Mutational analysis of a nanobody designed against an acyl carrier protein

The target was the acyl carrier protein of an Alphaproteobacteria bacterium: MAGRTSAEHVSNDEESCLPPARVTEADIRDWCIAYLQKTVDNPSIAIGPEANFAELGLDSATSAYFIVELEEWLDAELRPELVFEYPTISALAHFIAHAEGGIPDAGSG

The starting nanobody, numbered sequentially along its chain, was: DVQLVESGGGLVQPGGSLRLSCAASESIAGIRYMAWYRQGPGEQRELVAVIFQDGLEAYADSVKGRFTISRDNAKNMVYLLMSNLRPEDTAVYYCNRRRSGPWGQGTQVTVSS

The predicted pose of the binder on its target:
Amino acid sequence: MAGRTSAEHVSNDEESCLPPARVTEADIRDWCIAYLQKTVDNPSIAIGPEANFAELGLDSATSAYFIVELEEWLDAELRPELVFEYPTISALAHFIAHAEGGIPDAGSG
Amino acid sequence: DVQLVESGGGLVQPGGSLRLSCAASESIAGIRYMAWYRQGPGEQRELVAVIFQDGLEAYADSVKGRFTISRDNAKNMVYLLMSNLRPEDTAVYYCNRRRSGPWGQGTQVTVSS
Repeated sequence: MAGRTSAEHVSNDEESCLPPARVTEADIRDWCIAYLQKTVDNPSIAIGPEANFAELGLDSATSAYFIVELEEWLDAELRPELVFEYPTISALAHFIAHAEGGIPDAGSG
Repeated sequence: DVQLVESGGGLVQPGGSLRLSCAASESIAGIRYMAWYRQGPGEQRELVAVIFQDGLEAYADSVKGRFTISRDNAKNMVYLLMSNLRPEDTAVYYCNRRRSGPWGQGTQVTVSS
């Protein structure tokens, strides 16, 4: 729910989108599940956090598209190859949650 | 900063085709991805297609098989070839390198019988 059209707010520019207090690993996981569930038209396919992206039918193109949508939701920069490096929803959410906190072990990232 | 100018929109009948162009003021070769977005009447802006630095293309489900994004790094151009257009494709189309902006004026595409 990002589109505000008539709210009274900061005067100059509506680009000042403040994120919620914080985005947790669970929030990222839940967003990914919801997004991917909508991508698969068949509602009988239940998507859990340990499902592999390739098993969900994501190829290089659809994985890259997913990463762009996710980074735009997070207002962050994510490399599209993360889906291959962290090939389950839970692995990806875990990595992202630690990257946003200034991952202690990531190089200058 | 990179300035982006969209063009190529117009009025077209359902089933028709259009090619949108996006001219960049600077090199786009080093930009992680370039993308087309669209915003229909009363709707939020949505991602439509993305092309990555390595040439990988990706699309919204609603346009797969009908739209093709491409880029020409030598000319600093990004394109969106739209075919088999439908009334629901009616929107202002924008190119950008990320959703947070800044945004150009866009180019209007209207699909009407």

Every structure and effect on binding described here was computed, and should be read as a plausible estimate rather than a measurement.

The first mutant, F52W with E57F, was predicted to bind far more weakly than its parent, the starting design. In the parent's CDR2, Phe52 lay against Ala64 and Val68 on a target helix, while Glu57 only grazed target Ala61. The mutant could not be placed on the target with confidence. Tryptophan may have been too bulky for this surface, although the two mutations were not separated. Neither was kept.

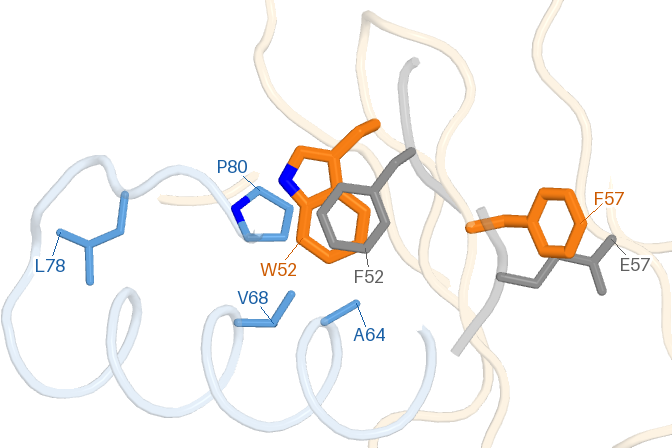
F52W and E57F near target Ala64, Val68, Leu78 and Pro80, with old side chains in gray, new ones in orange and target residues in blue. In every panel, a dashed line is a polar contact in that particular model; only those that persist from model to model count as bonds in the text.

Combining F52L, R98S and S100D gave a mutant that was inferior by the score. It replaced the aromatic ring at binder position 52 and, in CDR3, the arginine that formed a salt bridge with target Asp75. It also put a carboxylate where Ser100 had brushed that same aspartate. No reliable pose emerged, so poorer packing and charge repulsion remained only possible explanations.

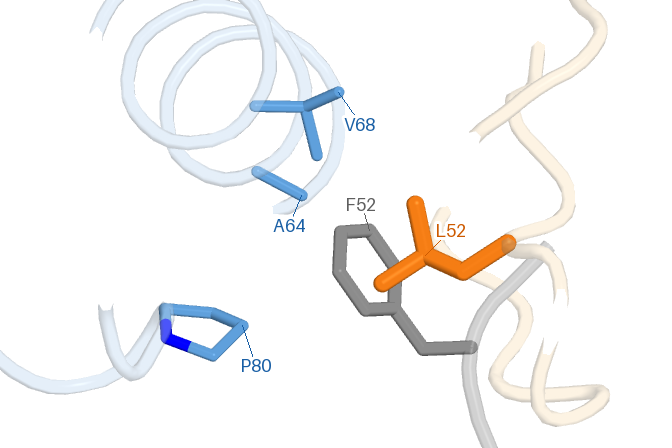
F52L beside target Ala64, Val68 and Pro80.

The single mutation A58Y was predicted to impair binding. Ala58 of CDR2 had rested its methyl group against target Tyr65, and with tyrosine in its place the binding mode became uncertain. A position this close to the helix probably had little room for a large ring.

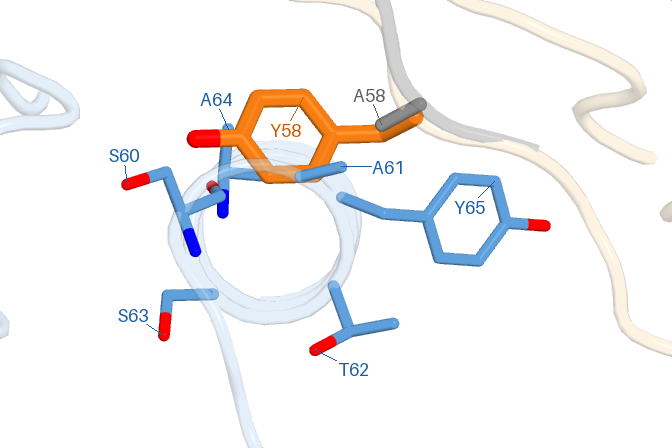
A58Y laid onto the parent's pose, with target residues Ser60 to Tyr65.

F52D together with R98H was predicted to diminish binding. The first mutation put a charge where the binder had met nonpolar Ala64 and Val68 of the target. The second exchanged the partner of target Asp75 for a shorter, mostly neutral side chain. Either could have been costly, but there was no dependable complex from which to judge.

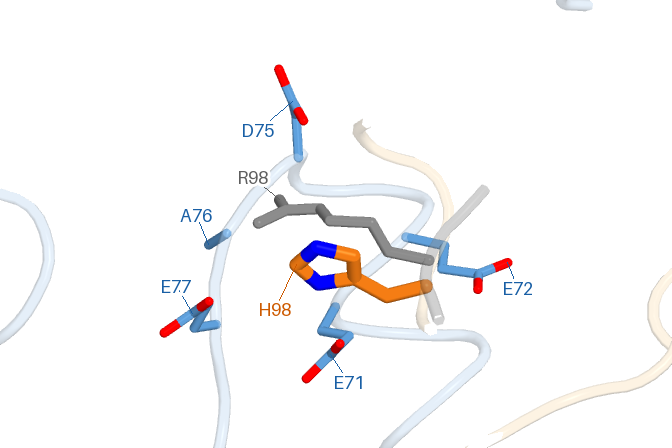
R98H superimposed on the parent's pose, near target Glu71, Glu72, Asp75 and Glu77.

The Y33W mutant was inferior by the score to the starting design, which was still the parent. Tyr33 of CDR1 had packed against target Val68 and formed hydrogen bonds with Glu71 and Glu72. The mutant's contacts could not be assigned reliably, but the larger indole, lacking a hydroxyl, was presumably less able to serve both carboxylates.

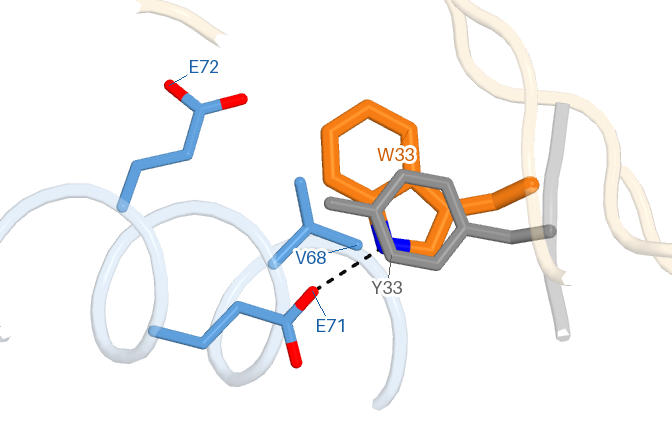
Y33W with target Val68, Glu71 and Glu72.

Weaker binding was also predicted for R32K with R98S. Arg32 of CDR1 had formed salt bridges with target Glu71 and Glu77, packed along Glu77 and donated a hydrogen bond to the backbone of Leu78. Lysine retains the charge but lacks the broad guanidinium group that can engage several acceptors, and R98S removed the charge paired with target Asp75. The mutant had no well-defined pose, and the loss could not be apportioned between the mutations.

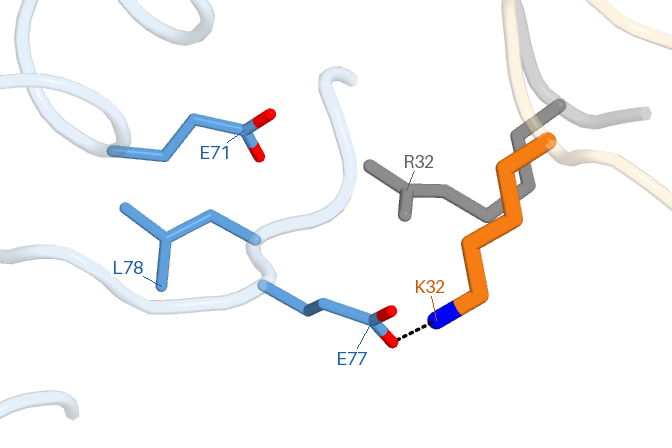
R32K among target Glu71, Glu77 and Leu78.

The mutant carrying Y33K, F52Y and Y59W was predicted to bind more tightly and became the parent. Binder Lys33 still touched target Val68, but formed salt bridges with Glu71 and Glu72 where tyrosine had made hydrogen bonds. Lysine seemed suited to this site, offering a hydrocarbon stem to the valine and a positive tip to the acids. In CDR2, Tyr52 met target Val68 and Pro80 instead of Ala64 and Val68, and Trp59 lay against target Ala61, whereas Tyr59 had scarcely reached Tyr65.

The pose shifted as well. Binder Ala58 gained contact with target Ala64, Leu56 left target Ala61, and Arg32 lost its hydrogen bond to the target backbone. Binder Asp61 also came near the like-charged Asp41 of the target. With so much changing at once, the gain could be credited only to the three mutations as a set.

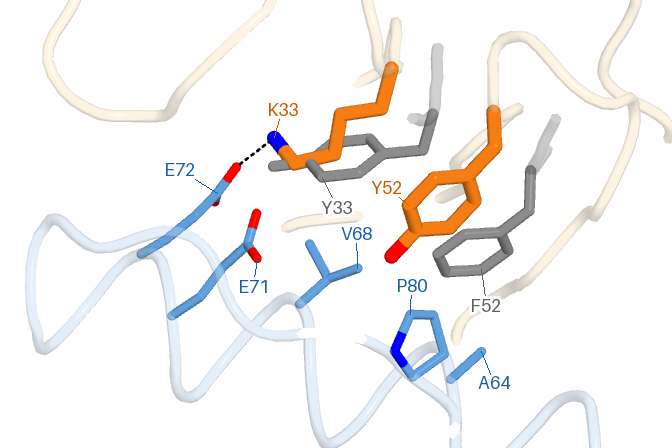
Y33K and F52Y with target Ala64, Val68, Glu71, Glu72 and Pro80.

Against this parent, A58S was predicted to diminish binding and was not retained. Binder Ala58 had packed against target Ala64 and Tyr65, whereas serine touched Ala61 and Ala64 and formed a hydrogen bond to the Tyr65 backbone. Elsewhere in the binder, Arg32 regained its bond to target Leu78 and Asp61 left target Asp41, but Tyr52 lost target Val68 and Asp54 approached target Glu81. The added hydrogen bonds apparently did not repay the altered packing and new repulsion. Taken with A58Y, this suggested a preference for a small, nonpolar residue.

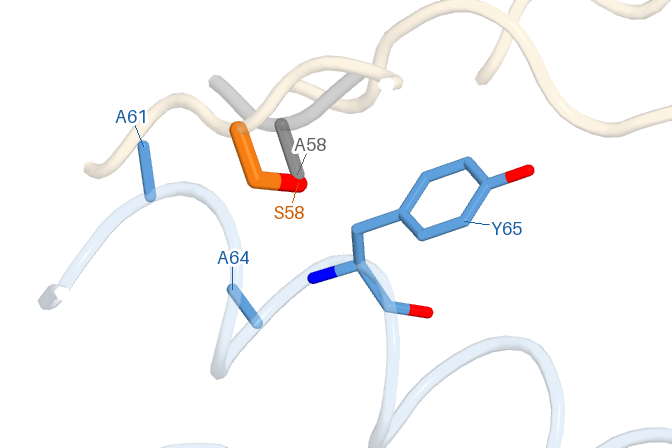
A58S beside target Ala61, Ala64 and Tyr65.

G30L and S100N were together predicted to boost binding, and both were carried forward. In CDR3, Asn100 formed a hydrogen bond with target Asp75, which the shorter serine had hardly reached. Position 30 in CDR1 made no persistent target contact as either glycine or leucine. Binder Asp61 was also no longer close to target Asp41. The new bond and the relieved repulsion were plausible causes, though an indirect contribution from Leu30 could not be excluded.

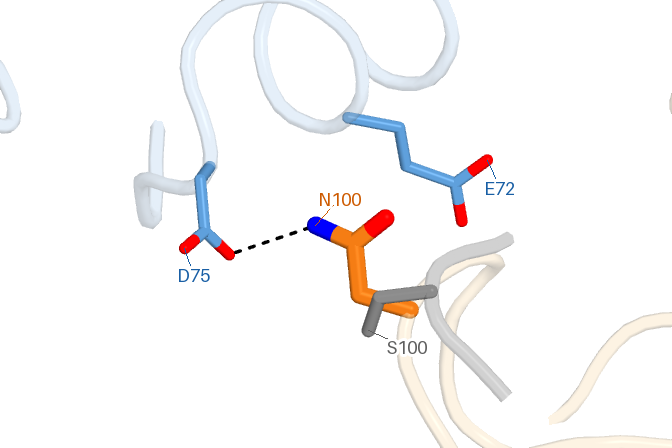
S100N with target Glu72 and Asp75.

The reversion Y52F was superior by the score, and this mutant became the parent. Binder Phe52 lay against target Val68 and Pro80 just as tyrosine had, so the contacts did not explain the gain. One possibility was that the hydroxyl had been costly to bury between nonpolar side chains.

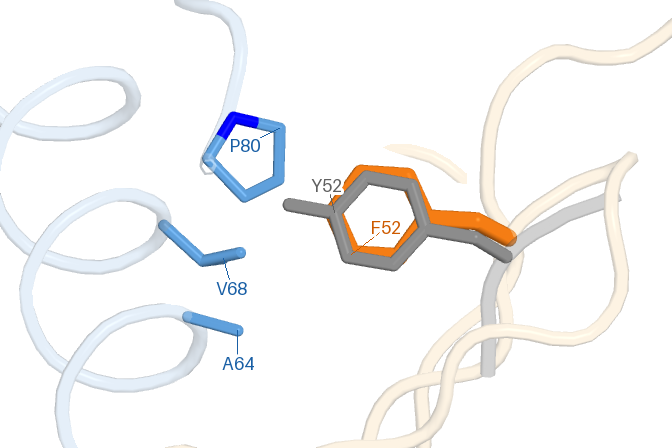
Y52F near target Ala64, Val68 and Pro80.

F52G was predicted to impair binding severely, and phenylalanine was retained. Glycine made no lasting contact with the target, giving up the packing on Val68 and Pro80. As a lone mutation, it indicated that the ring mattered greatly, probably by covering this hydrophobic patch, though glycine may also have loosened CDR2.

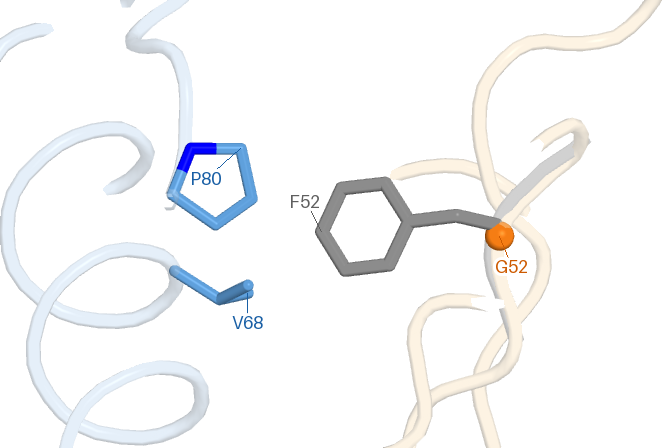
F52G opposite target Val68 and Pro80.

The double mutant V50M with R99K was far inferior by the score. In the parent, Val50 of CDR2 touched target Val68, while Arg99 of CDR3 lay along target Glu72 and formed salt bridges with both Glu69 and Glu72. No trustworthy pose was found for the mutant. Methionine may have crowded the helix, or lysine may have failed to span both glutamates despite keeping the charge.

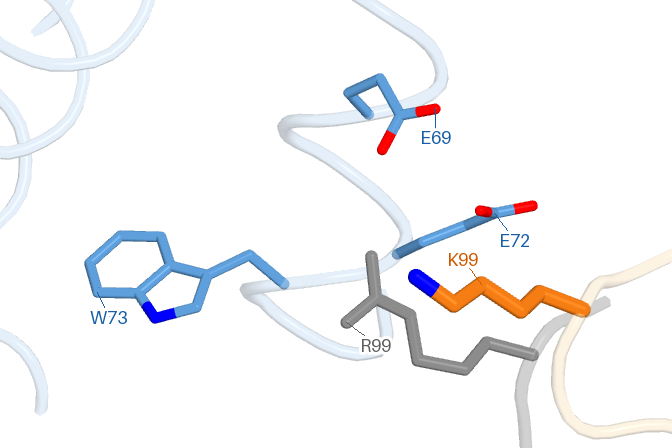
R99K with target Glu69, Glu72 and Trp73.

With R32N, K33T and V50T, the nanobody was predicted to bind much more weakly. These mutations removed the two CDR1 charges that paired with target Glu71, Glu72 and Glu77, and introduced a hydroxyl where Val50 had met target Val68. The mutant's placement was uncertain, but lost charge complementarity was a likely contributor.

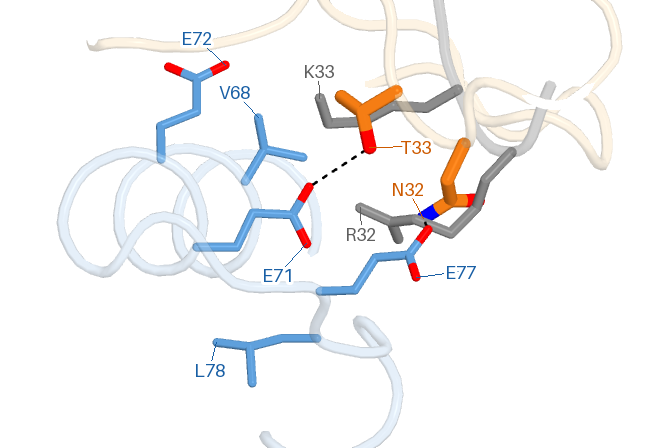
R32N and K33T near target Val68, Glu71, Glu72, Glu77 and Leu78.

R32N alone was predicted to diminish binding sharply. Where binder Arg32 had bridged target Glu71 and Glu77, the short, neutral asparagine held no stable contact. Binder Phe52 picked up target Ala64 and Leu56 picked up target Ser60, but this extra packing evidently did not compensate.

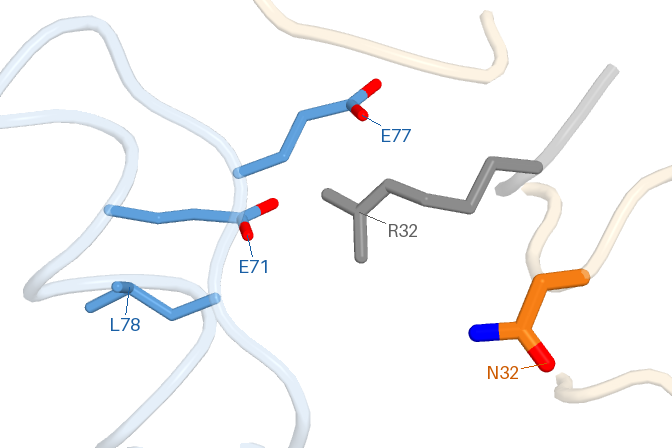
R32N beside target Glu71, Glu77 and Leu78.

At the same position, R32Y was far inferior to the parent by the score. Tyrosine kept much of the binder's contact here, packing against target Glu77 and forming hydrogen bonds with Glu71 and the Leu78 backbone. Both salt bridges were gone, however, which implied that this acidic site favored a positive charge and that reach and hydrogen bonding were not enough.

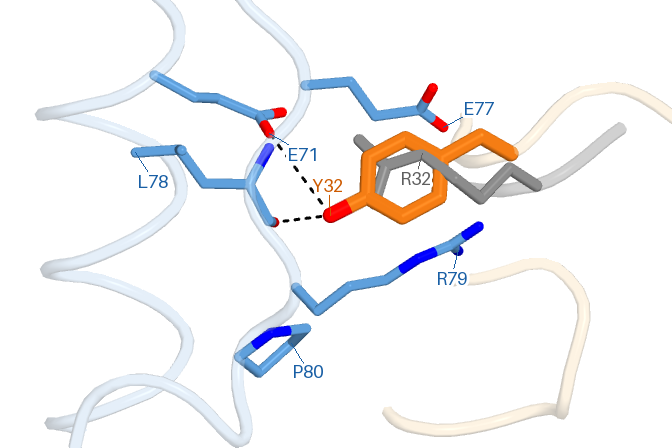
R32Y with target Glu71 and residues Glu77 to Pro80.

The combination of V50R, F52Y and R98V was predicted to impair binding greatly. Binder Val50 and Phe52 had both packed against target Val68, whereas Arg98 in this parent only skimmed target Glu72. No convincing complex was obtained. A long, charged residue at position 50 may have disrupted the nonpolar contact, and tyrosine had already compared poorly with phenylalanine at 52, but the individual effects were unresolved.

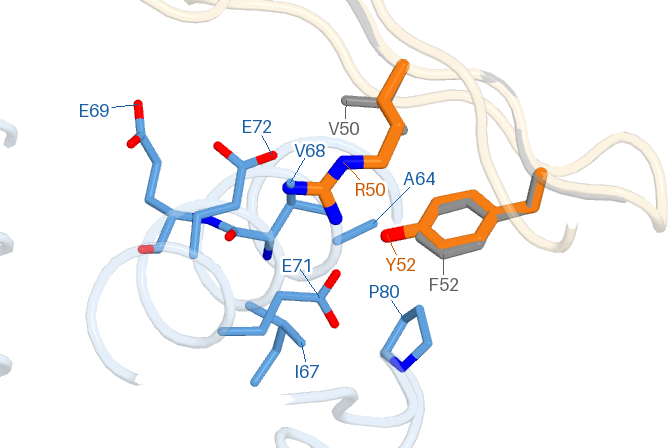
V50R and F52Y laid onto the parent's pose, near target Ala64, Val68, Glu71, Glu72 and Pro80.

The mutant bearing K33L, F52N and R99Y was predicted to bind far more weakly and was discarded. It lacked the charges through which binder Lys33 and Arg99 had engaged target Glu69, Glu71 and Glu72, as well as the ring that covered Val68 and Pro80. Its pose could not be established, and any of these losses might have contributed.

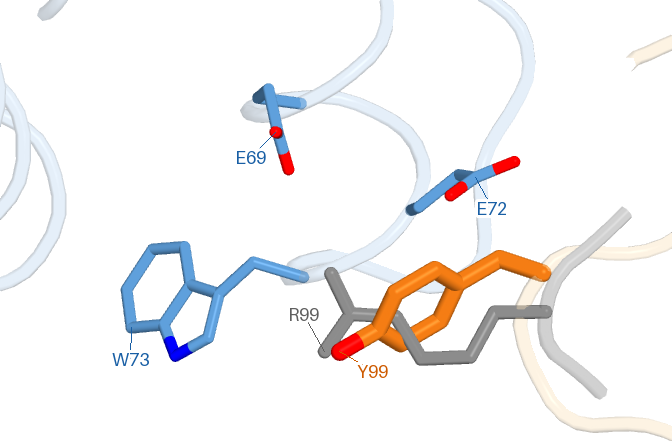
R99Y superimposed on the parent's pose, with target Glu69, Glu72 and Trp73.

The best design was therefore the one produced by the Y52F reversion, which differed from the start by G30L, Y33K, Y59W and S100N. It was far superior to the starting design by the score, although its interface was predicted with only moderate confidence. Its sequence was: DVQLVESGGGLVQPGGSLRLSCAASESIALIRKMAWYRQGPGEQRELVAVIFQDGLEAWADSVKGRFTISRDNAKNMVYLLMSNLRPEDTAVYYCNRRRNGPWGQGTQVTVSS

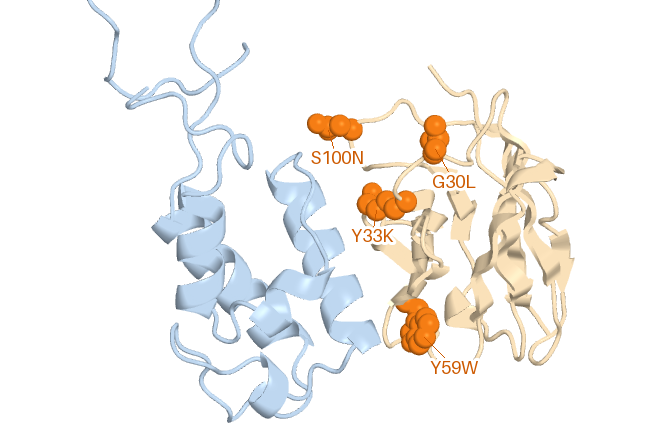
The final complex, with the target in pale blue, the binder in pale orange and side chains that differ from the start as orange spheres.

Overall, the predictions favored a binder that met the target's acidic residues with long, positive side chains: Arg32 for Glu71 and Glu77, Lys33 for Glu71 and Glu72, and Arg99 for Glu69 and Glu72. Of these, only Arg32 was tested by single mutations. Binder Asn100 and framework Tyr37 added hydrogen bonds to target Asp75 and Glu72, respectively. For the adjoining nonpolar surface, the predictions favored a plain aromatic ring at binder position 52, over target Val68 and Pro80, and a small alanine at 58, against target Ala64 and Tyr65. Binder Leu47, Val50, Leu56, Trp59 and Ala60 completed this packing. The predictions argued most directly against neutral residues at 32, loss of the ring at 52, and bulky or polar residues at 58. More tentatively, because the mutations came in groups, they also disfavored replacing Lys33, Val50 or Arg99.